Antibody substitutions against a ribosome-associated protein

The target is a ribosome-associated protein from Planctomycetia: MSDADRQEIHLDVGDRPINLIQVLKRAGCVLSGGEAKNLVAEGLVLVNGEPESRKRRQMARGDVVDLDVEDGPRIILD

The starting antibody Fv, with heavy and light chains each numbered sequentially: VH: EVQLVQSGAEVKKPGSSVKVSCKASGGISGDYTISWVRQAPGQGLEWMGVIIIEYNATNYAQKFQGRVTITADESTSTAYMELSSLRSEDTAVYYCARALYGSYWFDYWGQGTLVTVSS VL: NFMLTQPHSVSESPGKTVTISCTRSSGNIGSTYVQWYQQRPGSAPTTVIYENNKRPSGVPDRFSGSIDSSSNSASLTISGLKTEDEADYYCQSSKLYSIYWVFGGGTKLTVL

Backbone model:
Amino acid sequence: MSDADRQEIHLDVGDRPINLIQVLKRAGCVLSGGEAKNLVAEGLVLVNGEPESRKRRQMARGDVVDLDVEDGPRIILD
Amino acid sequence: EVQLVQSGAEVKKPGSSVKVSCKASGGISGDYTISWVRQAPGQGLEWMGVIIIEYNATNYAQKFQGRVTITADESTSTAYMELSSLRSEDTAVYYCARALYGSYWFDYWGQGTLVTVSS
Amino acid sequence: NFMLTQPHSVSESPGKTVTISCTRSSGNIGSTYVQWYQQRPGSAPTTVIYENNKRPSGVPDRFSGSIDSSSNSASLTISGLKTEDEADYYCQSSKLYSIYWVFGGGTKLTVL
Repeated sequence: MSDADRQEIHLDVGDRPINLIQVLKRAGCVLSGGEAKNLVAEGLVLVNGEPESRKRRQMARGDVVDLDVEDGPRIILD
Repeated sequence: EVQLVQSGAEVKKPGSSVKVSCKASGGISGDYTISWVRQAPGQGLEWMGVIIIEYNATNYAQKFQGRVTITADESTSTAYMELSSLRSEDTAVYYCARALYGSYWFDYWGQGTLVTVSS
Repeated sequence: NFMLTQPHSVSESPGKTVTISCTRSSGNIGSTYVQWYQQRPGSAPTTVIYENNKRPSGVPDRFSGSIDSSSNSASLTISGLKTEDEADYYCQSSKLYSIYWVFGGGTKLTVL
């Protein structure tokens, strides 16, 4: 995988509250909430460059989520 | 009752592109995903990619990344798969398959579309 | 990425039982779900087992699925074999933490 193949996903969050698990599901990264929770618990989700362990972390416009897995995308909350 | 009806067979030259359609008679809504799976003659099933309708989000098998584009038009209940830079090894039957989002299995399959790539 | 390895072919007589294996090359098969599809000649696949061991409506209970964590494999078992069971069978699983599916190579079941 090269930087040219790196996927950026732009997620329009509007004004509604959204947490990290919901972000991962809406970005199409996981098949279930349980899968998303495990991903977070294993330290494989970076929020604004830092590993995040809080699965219910509130997310906002401007946040950036990186998945530290093979072919993991970057999710940009717009 | 749900049916996935695909567009007809195509014959293509190497280097060209093909776009196959898949219309869901029971509707295609944000509750579903559509995957594309191909099968070369005498060979097995090969997953190509998926679209998650609600979010217009796609994921592709690495082998097809950069050559495949999967889209959907919810208003016409139709999903599409476009494969570019065709080669002879792309000769295959192409299937669409539906899953409820959050589900691990395909509940309905299209009838298949034969794409033949020959010089 | 991972592979799912199936025998190329299996055969058995009507009324008997056959088991088709599906071995995962890496990652724990028990961490994700396994599906099984039947494909008769000239037809699209249909699901016979989902989520390891569940049957869709209309699939007879002589089809069953199981997982063996020690061998990192799944099995499709068909009892009371009928000639109509003659088909290709594919297992399918997914990558952990992604919406990414992988099919096994397929097994031709012959009922003689």

All structures and outcomes here are predicted computationally, not measured by experiment.

1. What happens with W to L at light position 101, in CDR-L3? The calculation disfavors it. The tryptophan only grazes target L31, and the leucine variant cannot be placed reliably on the target. So faint a contact explains little, though the large ring may help support its own loop.

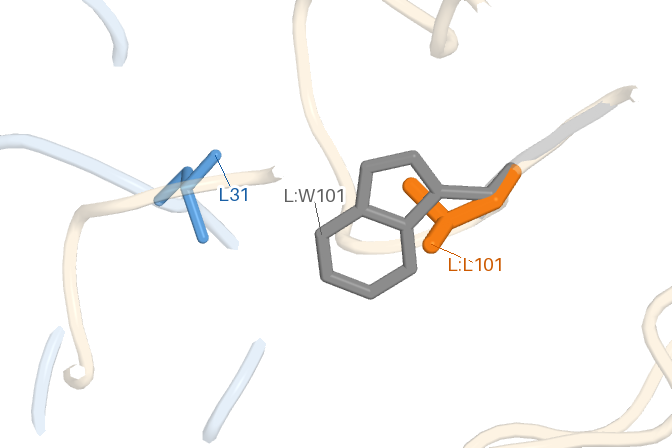
Light W to L at 101 near target L31, overlaid on the earlier pose, with the old side chain gray, the new one orange and the target blue. Only one of the repeated predictions is pictured each time, with dashes for its possible hydrogen bonds; a bond that most other predictions lack is treated as absent in the text.

2. How about Y to Q at heavy position 55, in CDR-H2, with K to H at light position 95, in CDR-L3? The pair is disfavored. Heavy Y55 rests against target K25 and R26, while light K95 just reaches the acidic target residues E70 and D71. The new binding geometry is uncertain, and losing either the aromatic face or the positive charge could be responsible.

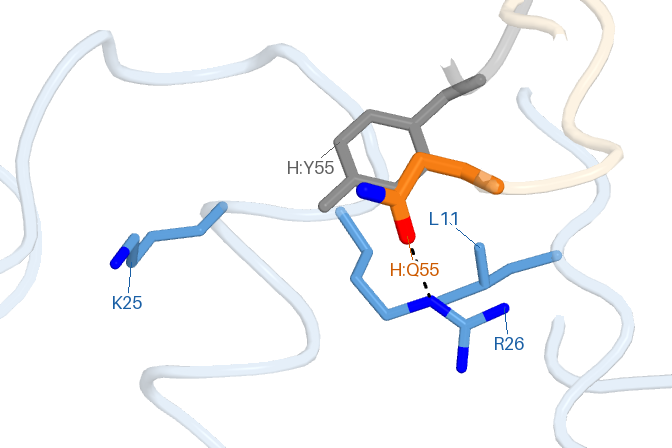
Heavy Y to Q at 55, with target L11, K25 and R26.

3. What of K to S at light position 95 with Y to F at light position 97, both in CDR-L3? This too is disfavored. Light Y97 lies against target E35, N38, L39, E42 and L44, hydrogen bonding to E42 and, through its backbone, to E35. Phenylalanine keeps the ring without the hydroxyl, but with no trustworthy model of the variant, that loss cannot be separated from the lysine's.

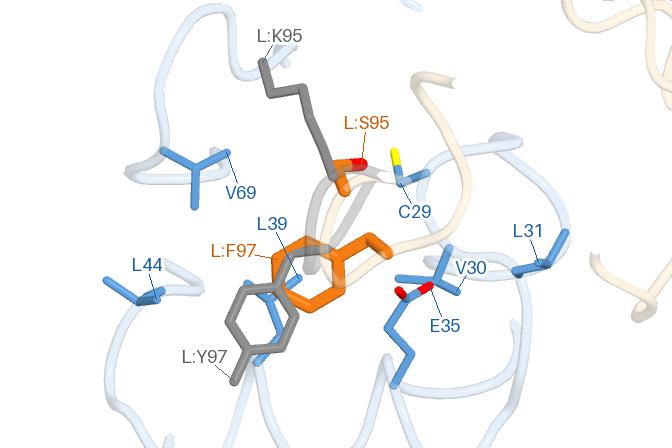
Light Y to F at 97 and K to S at 95, overlaid on the earlier pose, with target residues including E35, L39 and L44.

4. How does Y to V at heavy position 104, in CDR-H3, fare? It is disfavored by the calculation. The tyrosine leans on target L31. Valine is hydrophobic too but may be too short to reach, although its placement is unresolved.

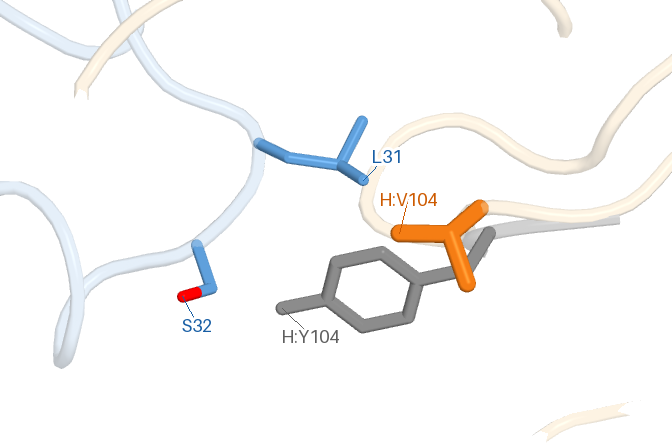
Heavy Y to V at 104, overlaid on the earlier pose beside target L31 and S32.

5. And Y to E at heavy position 104? The calculation again favors the tyrosine. No dependable complex emerges, but a charged carboxylate is a poor partner for target L31. Taken with valine, this suggests that the position benefits from a large ring.

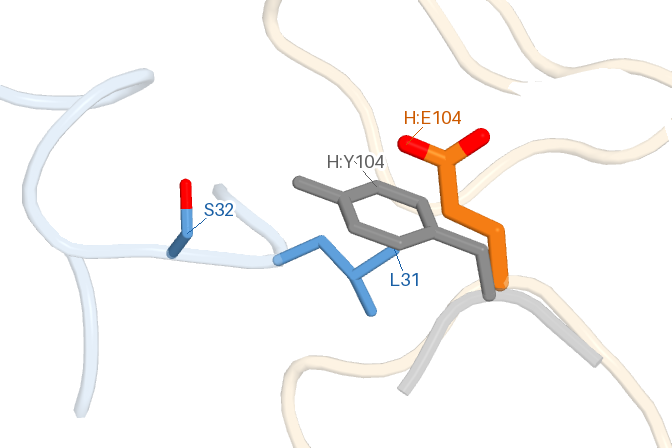
Heavy Y to E at 104, overlaid on the earlier pose beside target L31 and S32.

6. What does Y to T at light position 97 do? It is disfavored, and the antibody's placement is uncertain. Threonine has a hydroxyl, but probably sits too close to the backbone to reach target E42 or cover target L39 and L44 as tyrosine does.

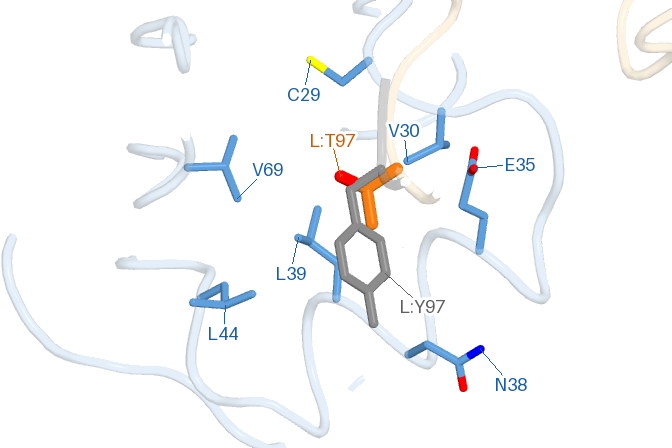
Light Y to T at 97, overlaid on the earlier pose, with target residues including E35, N38, L39 and L44.

7. What if S to A at heavy position 103, in CDR-H3, accompanies Y to F at light position 97? The calculation disfavors the combination, so the start remains the best design so far. Heavy S103 only brushes target L31, and the variant has no settled pose. Both disfavored phenylalanine variants lack the hydroxyl that can bond to target E42, which is suggestive, but neither tests that substitution alone.

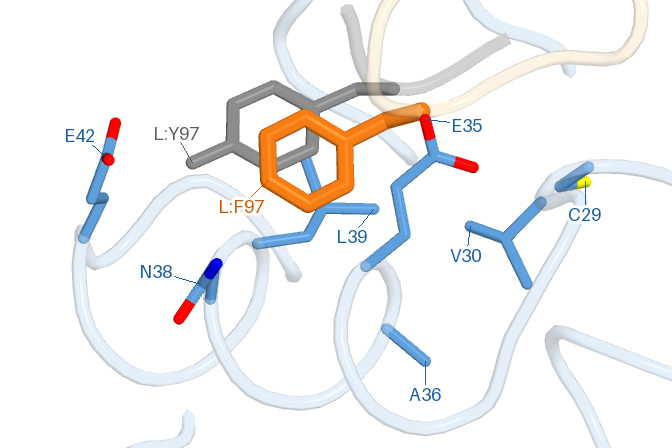
Light Y to F at 97, overlaid on the earlier pose, with target residues including E35, L39 and E42.

8. What follows from I to S at light position 99, in CDR-L3? It is strongly favored and becomes the best design so far. Isoleucine presses against the target loop at G28, V30 and L31. Serine keeps the L31 contact and hydrogen bonds to the backbone of G28 and V30. Meanwhile, heavy Y101 gains contacts with target K25 and S32, and heavy G102 forms a backbone-to-backbone hydrogen bond with target L31. A small polar side chain seems to satisfy the loop's exposed backbone and let CDR-H3 settle closer.

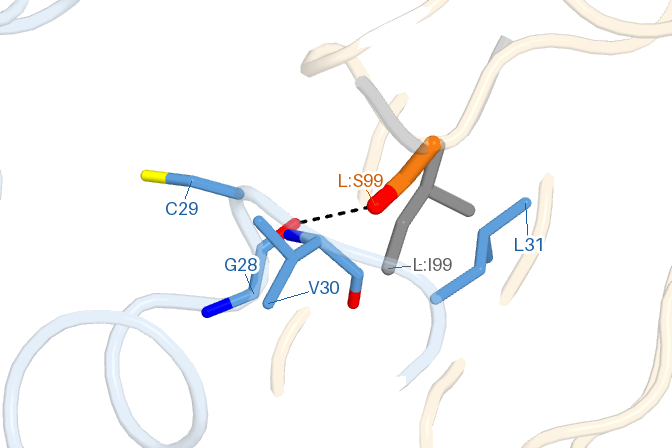
Light I to S at 99, with target G28, C29, V30 and L31.

9. With light S99 in place, what about Y to D at heavy position 55 and W to F at light position 101? The calculation strongly disfavors them. Heavy Y55 lies along target K25 and R26, and light W101 now sits against target L31. Aspartate might seem a match for two basic residues, yet the variant yields no reliable complex. Lost packing at either position could be the cause.

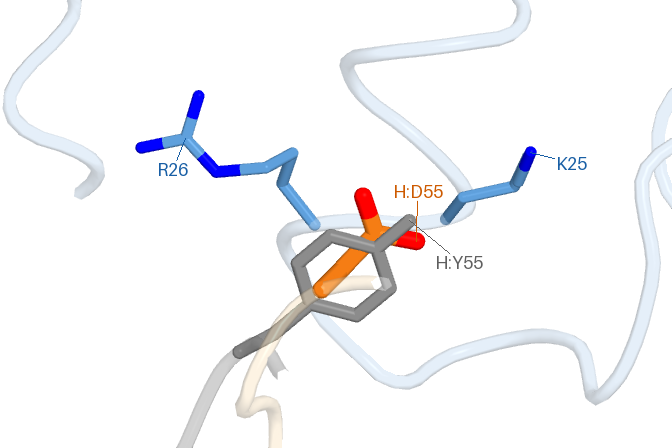
Heavy Y to D at 55, with target K25 and R26.

10. How does G to L at heavy position 102, in CDR-H3, turn out? It is strongly disfavored. The glycine's backbone bonds to that of target L31, which requires a close approach. The leucine variant has no clear pose, and its side chain plausibly crowds this junction or reshapes the loop.

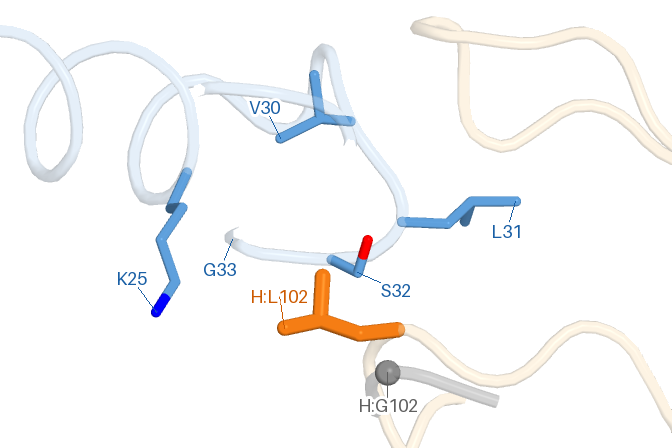
Heavy G to L at 102, overlaid on the earlier pose, with target K25 and V30 through G33.

11. What about G to Y at heavy position 102 with Y to M at heavy position 104? These are disfavored by a wide margin. Heavy G102 supplies the backbone bond, while heavy Y104 now hydrogen bonds to target S32 and E35 besides touching L31. The new arrangement is unresolved. A ring at 102 may not fit, and methionine lacks a hydroxyl, so both could contribute.

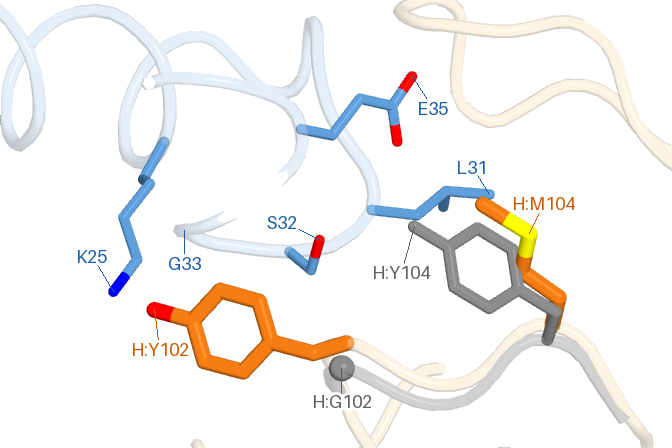
Heavy G to Y at 102 and Y to M at 104, overlaid on the earlier pose, with target residues including L31, S32 and E35.

12. And G to S at heavy position 102? The calculation strongly disfavors this as well, and cannot place the antibody with confidence. Since even a small side chain is costly, the bond to target L31 may depend on a backbone shape or a tight fit that glycine alone allows.

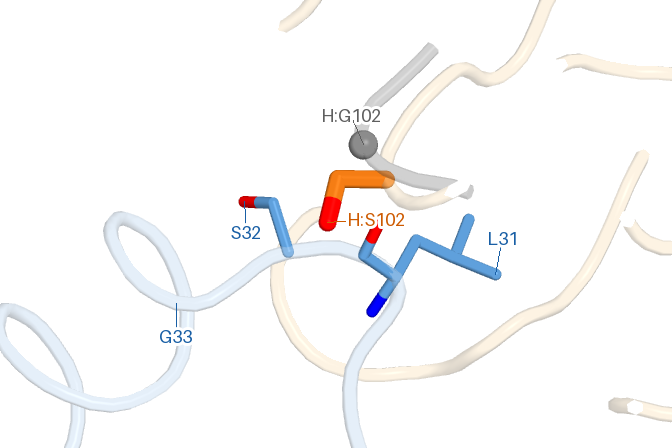
Heavy G to S at 102, overlaid on the earlier pose beside target L31, S32 and G33.

13. What comes of Y to N at heavy position 104 with Y to A at light position 97? The pair is heavily disfavored. Both tyrosines hydrogen bond to target E35, and between them they cover target L31, L39, L44 and V69. Smaller side chains would probably leave much of that hydrophobic surface bare, though no dependable structure shows it and neither substitution can be singled out.

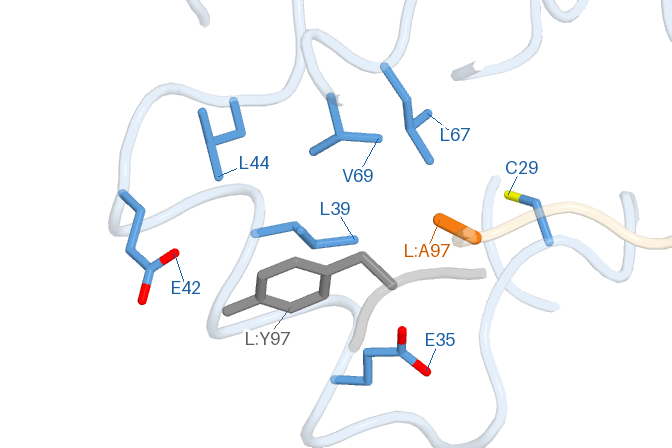
Light Y to A at 97, with target residues including E35, L39, E42, L44 and V69.

14. How do E to I at heavy position 54, in CDR-H2, and S to T at light position 99 fare? The calculation favors them, and both carry forward. Heavy 54 has no consistent target contact before or after. Light T99 keeps the bond to target G28 and the contact with L31, but rests against V30 instead of bonding to it. Heavy I52 gains contact with target L31, heavy Y104 packs against target E35, and the backbone of light N1 bonds to target E70. Heavy Y101, however, loses target K25, V30 and S32. These mixed changes do not reveal which substitution helps.

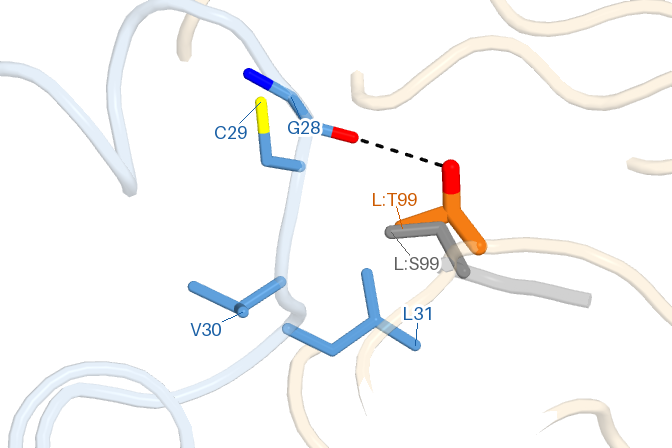
Light S to T at 99, with target G28, C29, V30 and L31.

15. What happens with Y to W at heavy position 101, in CDR-H3, and K to I at light position 95? They are strongly disfavored. In the best design so far, heavy Y101 touches target L31, while light K95 bonds to the backbone of target E70 and forms a salt bridge with target D71. Isoleucine's side chain can do neither, and tryptophan may be too bulky. Either could explain the result, as the variant's pose is uncertain.

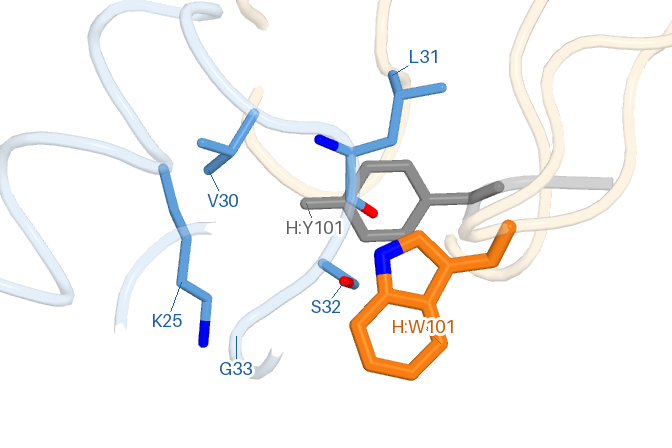
Heavy Y to W at 101, with target K25 and V30 through G33.

16. What does F to L at heavy position 106, in CDR-H3, do? The calculation disfavors it sharply. The phenylalanine has no persistent contact with the target and the variant has no reliable pose, so contacts do not explain this. The ring may brace the loop from within the antibody.

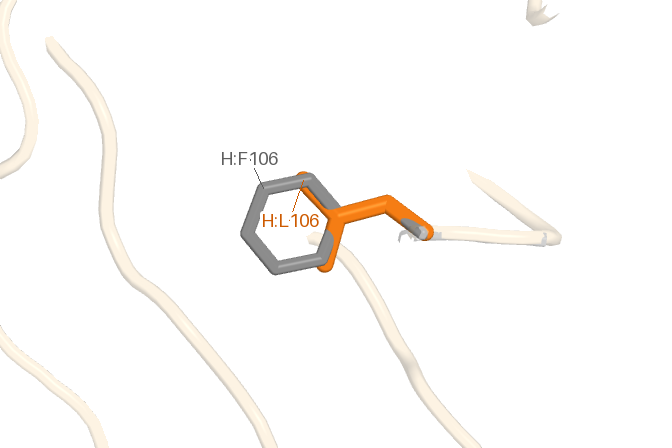
Heavy F to L at 106, overlaid on the earlier pose, with no target residue close enough to draw.

17. What of Y to E at light position 97 with T to R at light position 99? The combination is disfavored, and the antibody shifts on the target. Light E97 touches target L39, L67 and V69 and makes a backbone bond with target C29, but loses the bond to target E42 and brings a negative charge near target E35. Light R99 leaves the target's G28 loop to bond with Q7 and the backbone of D71. Heavy N59 picks up the backbone of target G28, while light K95 loses its salt bridge. Repulsion and lost contacts plausibly outweigh the new bonds.

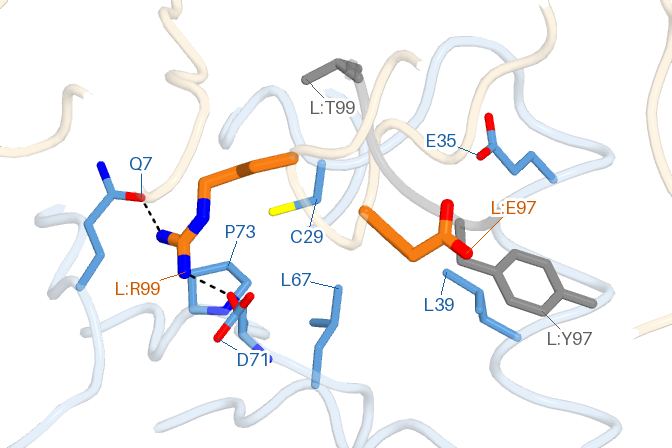
Light Y to E at 97 and T to R at 99, with target residues including Q7, C29, E35 and D71.

18. How about S to V at light position 94, in CDR-L3, with T to S at light position 99? This pair is favored by the calculation and is kept. Light S99 again bonds to the backbone of both target G28 and V30, and heavy Y101 regains target K25, V30 and S32. In exchange, packing is lost between heavy I52 and target L31, heavy Y104 and target E35, and light K95 and target E70. Light 94 makes no lasting target contact as either residue, so any effect there is probably indirect. Because serine and threonine at light 99 each replace the other in a favored pair, neither is shown to be superior.

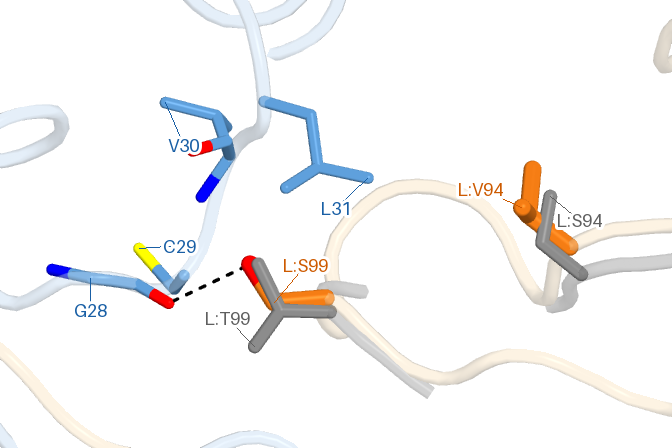
Light T to S at 99 and S to V at 94, with target G28, C29, V30 and L31.

The best design overall comes from round 18 and is strongly favored over the start, with a confidently predicted interface. It carries E to I at heavy position 54, S to V at light position 94 and I to S at light position 99.

Its sequence is: VH: EVQLVQSGAEVKKPGSSVKVSCKASGGISGDYTISWVRQAPGQGLEWMGVIIIIYNATNYAQKFQGRVTITADESTSTAYMELSSLRSEDTAVYYCARALYGSYWFDYWGQGTLVTVSS VL: NFMLTQPHSVSESPGKTVTISCTRSSGNIGSTYVQWYQQRPGSAPTTVIYENNKRPSGVPDRFSGSIDSSSNSASLTISGLKTEDEADYYCQSVKLYSSYWVFGGGTKLTVL

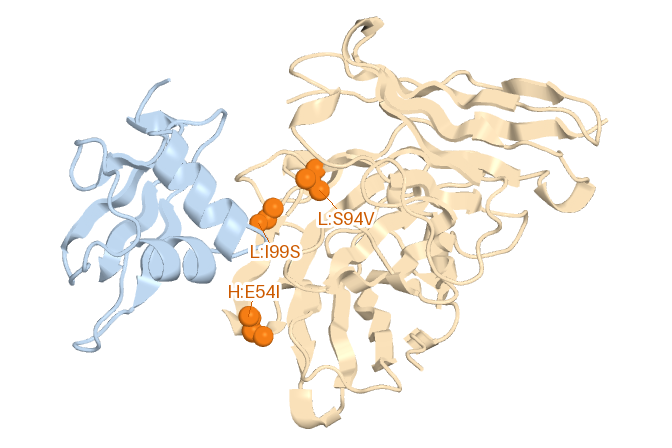
The final complex, with the target pale blue, the antibody pale orange and side chains that differ from the start as orange spheres.

The predictions favor a binder that meets the backbone of the target loop from G28 to L31 with hydrogen bonds. That calls for a small hydroxyl side chain at light 99, where serine in place of isoleucine is the only gain traced to a single substitution, and for glycine at heavy 102. The backbone of light S98 adds a bond to target C29. Aromatic residues at heavy 101, heavy 104 and light 101 surround target L31, while heavy Y55 lies against target K25 and R26.

Beside that loop, the predictions favor tyrosine at light 97, whose ring covers target L39, L44 and V69 while its hydroxyl can reach target E42. Lysine at light 95 appears to suit the acidic target E70 and D71, although it is never changed alone. Away from the target, phenylalanine is preferred to leucine at heavy 106, and the separate contributions of heavy I54 and light V94 remain unknown. For predicted binding, the things to avoid are a side chain at heavy 102, bulk at light 99, smaller replacements for the contacting aromatic rings and, probably, negative charge near target E35.